The binder covers a largely helical patch of its target, a Helicobacter protein with a dihydroneopterin aldolase/epimerase domain. Small and nonpolar side chains line the middle of the patch, with charged residues and the end of the target chain around its rim. Every structure and binding effect described here is computed, and none is measured.

Target sequence: MPQSYEIVLENLSTQVIIGTLPSERERAQRVRIEAYICYERDGEAFLDYAQVRESIITHLQQARYYLLEEACDGVVAMLCARFPLITKLTLTLKKPDIFQDCCVGIRKSYP

The starting minibinder has 94 residues and faces the target with its first two helices. Each design is compared with the parent sequence, meaning the best one so far, and mutations are always in the binder.

Starting sequence: NERERRRREFRLFAFIFFIMRRVLRRHPRNPHAKELRPAFRQFQKVFAQFLEVREERGEGGDDGEEEELEELIRRVLKKAARLLKALAEKAENQ

Predicted structure:
Amino acid sequence: MPQSYEIVLENLSTQVIIGTLPSERERAQRVRIEAYICYERDGEAFLDYAQVRESIITHLQQARYYLLEEACDGVVAMLCARFPLITKLTLTLKKPDIFQDCCVGIRKSYP
Amino acid sequence: NERERRRREFRLFAFIFFIMRRVLRRHPRNPHAKELRPAFRQFQKVFAQFLEVREERGEGGDDGEEEELEELIRRVLKKAARLLKALAEKAENQ
């Protein structure tokens, strides 16, 4: 019988170019990442959380998205294409440094 | 330039991926959804191949293999577009 598991990625941070403002296009800012990724195992296949983590960071650093919504869409599509064991995921991307009194972000669920 | 073209291609793949997924979720019993499901699975495999070739292409990949993959991509996208168009036309005629 297949067994279901969930990778929990919390407090992941990296510096990325993201946003529409001129300063945002020229200077990387901190993005905080949370991901909860369900997968099923049948046999020895598994979802490697180190590869998932590295893929998210590399993708965001290379893509230089304008909108957080675009970044969420792109990361989710990339993860689902690279890791076919994924059955369900929730991704949150935040810009913690743009307001003094809150941390704002966008969350996307798949499917 | 090559980097910008790769970004546009990725965005097209992501866009088509989510459209096909949304159609399959919203219209599971539609006859065209039954054809779309295997096309979606093939699209996903081709998308994964595209991502893998991109990583290797940073080192100067084989142009012949890239042309074959690009041709496969076009065929899969054309089939997906035809199926999505058929679904849209049927919805408007009802």

## Design 1: Phe18Thr/Glu55Lys

Problem: Phe18, in helix 1, rests on the target's Asp73, Val76, Ala77 and Lys108, while Glu55, in helix 2, forms a salt bridge with target Arg82. Is the predicted effect of Phe18Thr/Glu55Lys on affinity enhancing, neutral or detrimental?

Solution: Strongly detrimental, and no reliable complex emerges. Threonine probably covers too little nonpolar surface, and lysine may repel Arg82, but their effects cannot be separated.

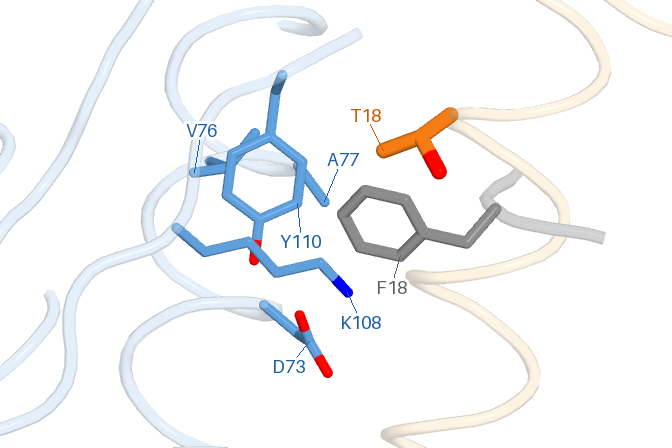
Phe18Thr near Asp73, Val76, Ala77, Lys108 and Tyr110, with the old side chain gray, the new one orange and target residues blue. These views use one predicted model apiece and draw its polar contacts as dashes; the description keeps to bonds found in a majority of the models.

## Design 2: Gln44His

Problem: Gln44, in helix 2, hydrogen-bonds to the backbone of target Cys80. A colleague expects Gln44His to bind more poorly than the parent sequence. Does the prediction agree?

Solution: Yes, it does. The binder's position becomes uncertain. Histidine's rigid ring may be unable to reach the backbone as flexible glutamine does.

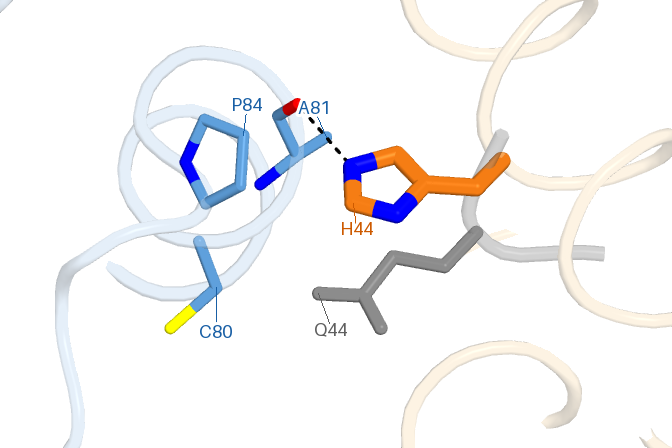
Gln44His beside target Cys80, Ala81 and Pro84.

## Design 3: Phe47Ser

Problem: Phe47, in helix 2, lies over the target's Ala77 and Ala81. Would Phe47Ser tighten or loosen the modelled grip?

Solution: Loosen it, leaving no dependable binding mode. Alanines offer only methyl groups, so the binder presumably has to supply the bulk here, which small, polar serine cannot do.

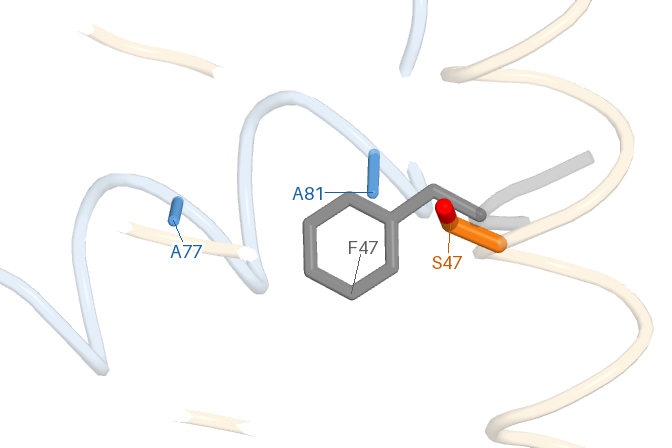
Phe47Ser opposite target Ala77 and Ala81.

## Design 4: Phe17Leu/Glu55Arg

Problem: Phe17, in helix 1, touches the target's Ala77, Cys80 and Tyr110, and Glu55 pairs with target Arg82. Is Phe17Leu/Glu55Arg expected to increase affinity?

Solution: No, a large decrease is expected, and the binder cannot be placed with confidence. Leucine may underfill the ring's space, and a positive charge again replaces the partner of Arg82. Either or both could be responsible.

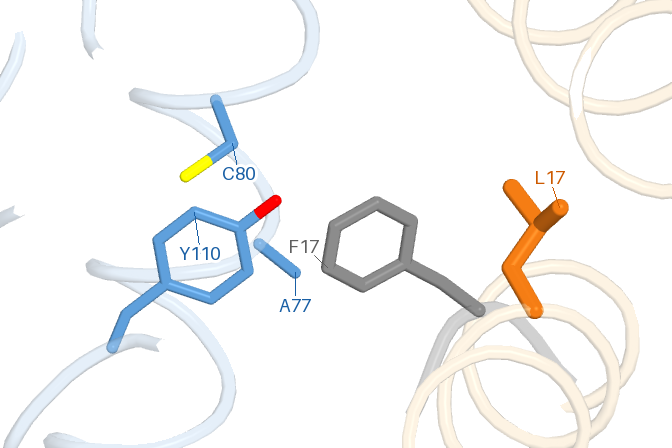
Phe17Leu near target Ala77, Cys80 and Tyr110, with the variant laid onto the earlier design's pose.

## Design 5: Ala48Asn

Problem: Ala48, in helix 2, just grazes target Ala81. How would you classify the computed effect of Ala48Asn: enhancing, neutral or detrimental?

Solution: Detrimental, with no trustworthy arrangement of the chains. A light contact need not mean spare room: asparagine may crowd the target helix, and it also favors helices less than alanine does.

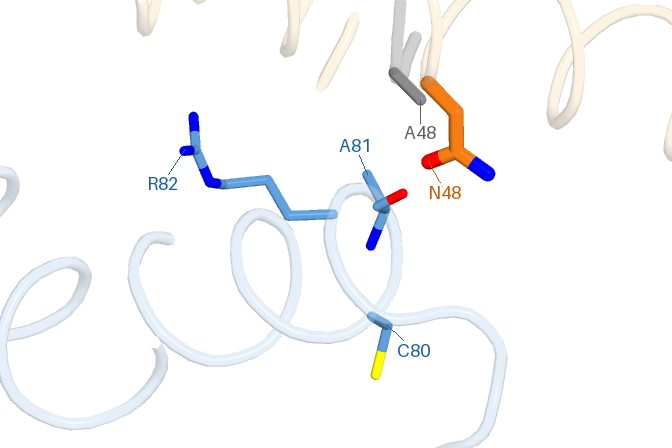
Ala48Asn near target Cys80, Ala81 and Arg82, with the variant superposed on the earlier design's pose.

## Design 6: Leu51Ile

Problem: Leu51, in helix 2, leans against the target's Met78 and Arg82. Is my colleague right that Leu51Ile is predicted to bind more poorly?

Solution: No, it is predicted to bind far more strongly, and it becomes the parent sequence. Ile51 keeps Met78 and leaves Arg82. Elsewhere, binder Ala48 meets Arg82, Gln44 settles against Ala81, and Phe18 trades Lys108 for Cys80. Moving the side chain's branch nearer the backbone may let the helices seat better.

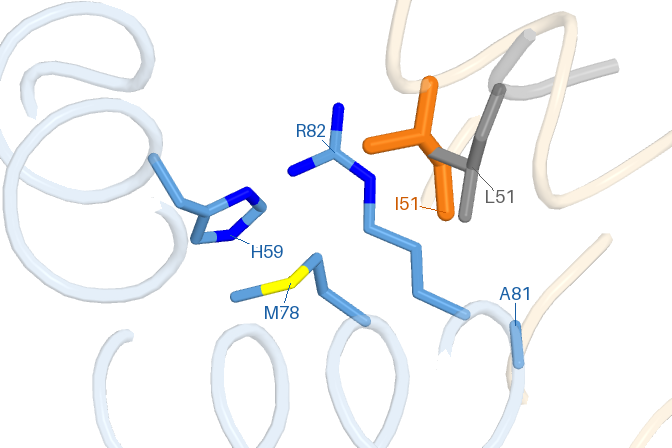
Leu51Ile among target His59, Met78, Ala81 and Arg82.

## Design 7: Arg11Asn/Ile73Val

Problem: Arg11, in helix 1, now forms a salt bridge with target Glu70, while the binder's Ile73, in helix 3, makes no lasting target contact. Would Arg11Asn/Ile73Val tighten or loosen the predicted grip?

Solution: Neither, likely, so the parent sequence stays. Neither new residue holds a target contact. Binder Arg3 gains a hydrogen bond to the Gln62 backbone, Arg7 moves from Tyr66 to Tyr65, and Phe10 reaches Met78. The lost salt bridge may be worth little, or these shifts may offset it.

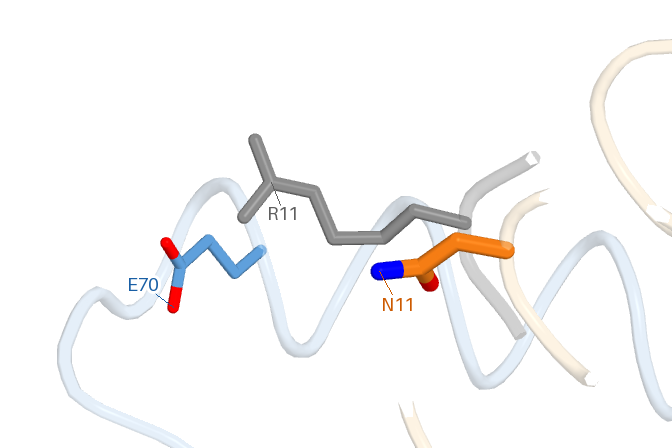
Arg11Asn opposite target Glu70.

## Design 8: Phe17Asn

Problem: In the current parent sequence, Phe17 covers the target's Cys80 and Ala81. Should we expect Phe17Asn to raise affinity?

Solution: No, a large drop is expected, and no reliable pose is found. This mutation stands alone, so position 17 itself matters. A small amide is probably a poor substitute for a broad ring on this nonpolar spot.

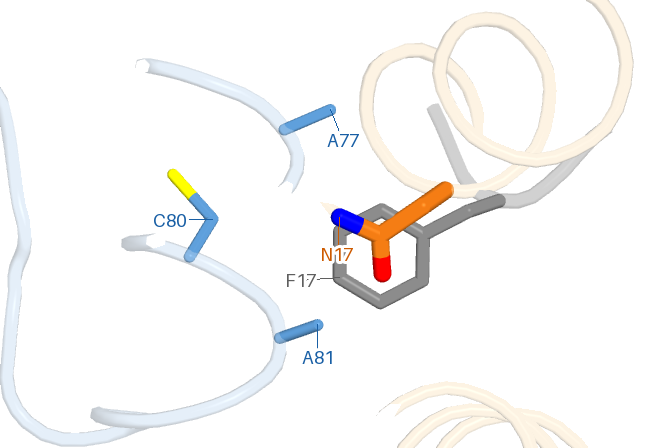
Phe17Asn beside target Ala77, Cys80 and Ala81.

## Design 9: Glu9Ala/Phe18Leu

Problem: Glu9, in helix 1, has no persistent target contact, whereas Phe18 touches the target's Val76, Ala77, Cys80 and Tyr110. Is Glu9Ala/Phe18Leu enhancing, neutral or detrimental to predicted affinity?

Solution: Enhancing, and both mutations are carried forward. Ala9 stays clear of the target. Leu18 keeps Val76, Ala77 and Tyr110, and adds a backbone hydrogen bond with Tyr110. Binder Arg22 also bonds to Tyr110 and touches Pro111, while Arg21 loses its bond to Tyr110 and Gln44 moves its own from Cys80 to Ala81.

Leucine, larger and more hydrophobic than threonine, may preserve the packing while letting the target's tail approach. Alanine may also steady helix 1, so neither mutation earns sole credit.

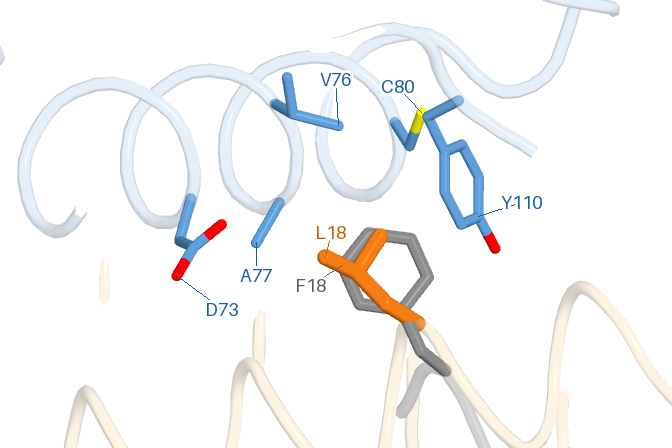
Phe18Leu among target Asp73, Val76, Ala77, Cys80 and Tyr110.

## Design 10: Arg7Phe

Problem: Arg7, in helix 1, lies against target Tyr66 and forms a salt bridge with Glu70. My colleague suspects that Arg7Phe weakens computed binding. What is your opinion?

Solution: Predicted binding is comparable, and the mutation is not kept. Phe7 rests on target Tyr65 instead, and binder Glu55 gains contact with Gln62. Aromatic packing may roughly repay the lost interactions.

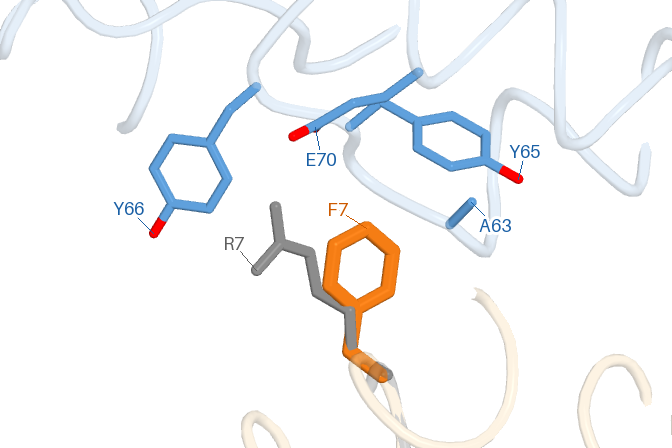
Arg7Phe near target Ala63, Tyr65, Tyr66 and Glu70.

## Design 11: Glu55Gln

Problem: Glu55 now touches and hydrogen-bonds to target His59, besides its salt bridge with Arg82. Would Glu55Gln tighten or loosen the modelled hold?

Solution: Probably neither, and glutamate stays. Gln55 hydrogen-bonds to Arg82 and touches target Thr58. A neutral polar group therefore seems sufficient. Positive residues here may still be harmful, but each came with a second mutation.

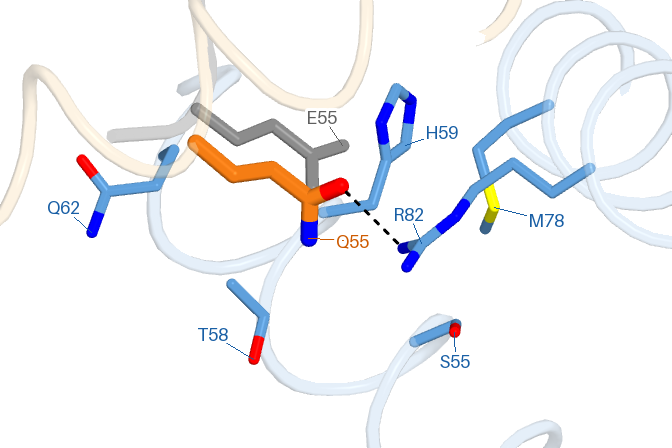
Glu55Gln amid target Ser55, Thr58, His59, Gln62, Met78 and Arg82.

## Design 12: Phe10Gln

Problem: Phe10, in helix 1, sits against the target's His59 and Gly74. Is an increase in affinity expected from Phe10Gln?

Solution: No, little change is expected, and the parent sequence stands. Gln10 only brushes His59 and Tyr65, while binder Gln44 gains contact with Ala81. Unlike the rings at 17 and 47, this one apparently contributes little.

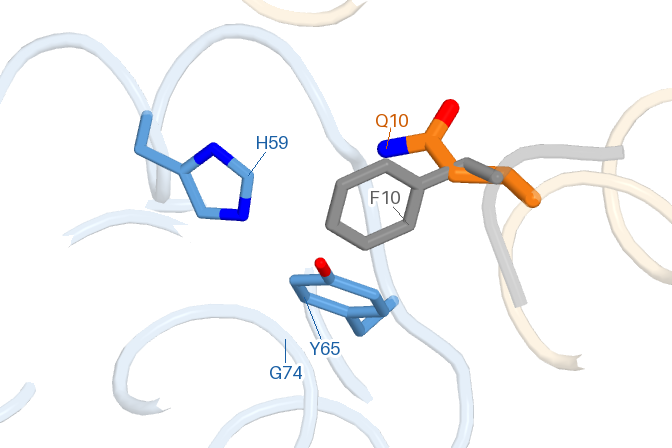
Phe10Gln near target His59, Tyr65 and Gly74.

## Design 13: Gly58Glu

Problem: Gly58, in the loop after helix 2, makes only glancing contact with target Gln62. Would you class Gly58Glu as enhancing, neutral or detrimental in the prediction?

Solution: Enhancing, and it joins the parent sequence. Glu58 has no stable target contact, though binder Glu55 now reaches Gln62 and Arg22 lies against Tyr110. The contacts do not clearly explain the gain. Replacing glycine may stiffen the end of the helix.

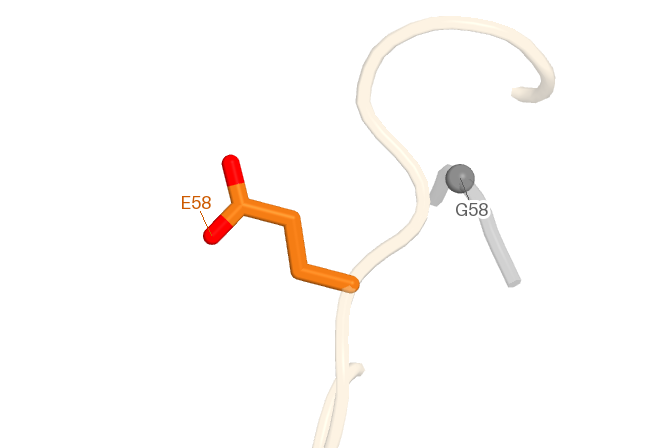
Gly58Glu with the old binder laid onto the new pose and no target residue close enough to draw.

## Design 14: Arg37Leu

Problem: Arg37, in helix 2, does not steadily touch the target. Is it true, as my colleague thinks, that Arg37Leu lowers predicted affinity?

Solution: No, computed binding is similar, and arginine is retained. Leu37 is also out of contact, which probably explains the indifference. The salt bridge from binder Arg11 to Glu70 disappears without evident cost.

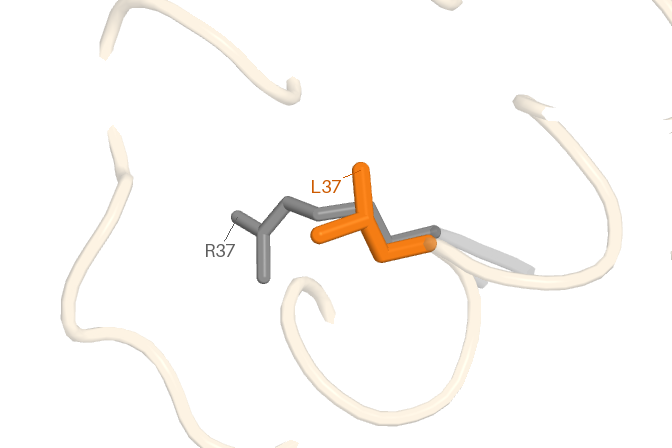
Arg37Leu, with no target residue near enough to show.

## Design 15: Phe10Tyr

Problem: Phe10 still lies on the target's His59 and Gly74. Would Phe10Tyr tighten or loosen the computed grip?

Solution: Neither, likely, so phenylalanine stays. Tyr10 keeps those contacts and hydrogen-bonds to the Gly74 backbone, while binder Arg11 loses Glu70 and Ala48 loses Ala81. The new bond may merely replace one with water. As with glutamine, the position seems tolerant.

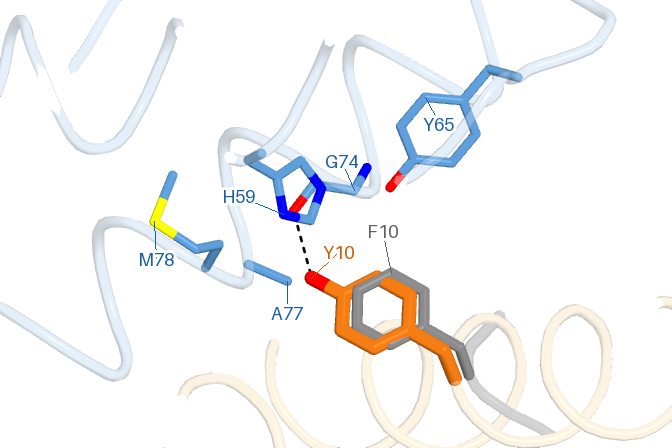
Phe10Tyr among target His59, Tyr65, Gly74, Ala77 and Met78.

## Design 16: Glu59Lys

Problem: Glu59, in the binder's loop, has no regular partner on the target. Is Glu59Lys expected to increase affinity?

Solution: No, essentially no change is expected, and it is not adopted. Lys59 finds no partner either, so its charge probably matters little. Binder Arg25 gains a hydrogen bond to the Pro84 backbone and Glu58 touches Gln62, while Arg11 lets go of Glu70.

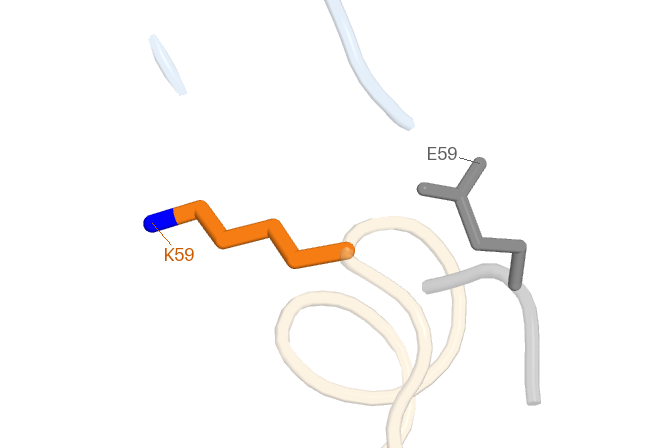
Glu59Lys with the old binder superposed on the new pose and no target residue within drawing range.

## What this target wants

The best sequence is design 13, which carries Glu9Ala/Phe18Leu/Leu51Ile/Gly58Glu. It has a confidently modelled interface and is predicted to bind far better than the start.

Final sequence: NERERRRRAFRLFAFIFLIMRRVLRRHPRNPHAKELRPAFRQFQKVFAQFIEVREEREEGGDDGEEEELEELIRRVLKKAARLLKALAEKAENQ

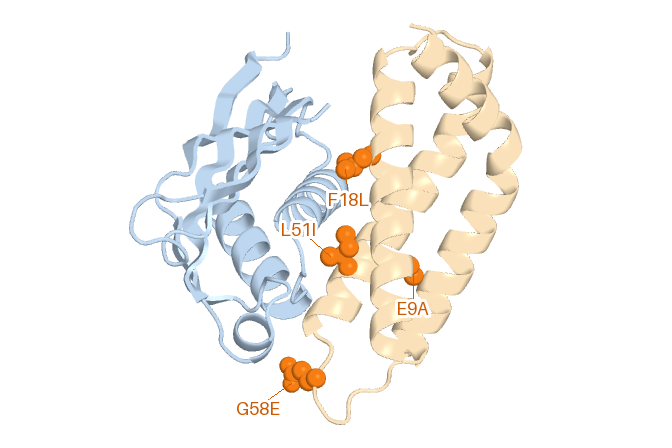
The final complex, with the target pale blue, the binder pale orange and side chains that differ from the start as orange spheres.

The predictions favor a hydrophobic core laid along the target helix from Val76 to Ala81. Binder positions 17 and 47 do well with phenylalanine over Cys80 and Ala81. Position 18 suits leucine against Val76, Ala77 and Tyr110, though it arrived together with Ala9. Position 51 prefers isoleucine to leucine against Met78, the largest predicted gain.

Around that core, the predictions favor a small alanine at 48, glutamine at 44 to bond with the target backbone, and glutamate or glutamine at 55. Arg21 and Arg22 meet the target's tail, although neither is varied here. Glutamate is preferred to glycine at 58, while positions 7, 10, 11, 37 and 59 tolerate the substitutions tried.

The predictions argue against small polar residues at 17 and 47, histidine at 44 and asparagine at 48. Threonine at 18, leucine at 17 and a positive charge at 55 are also suspect, though each appears only in a double mutant.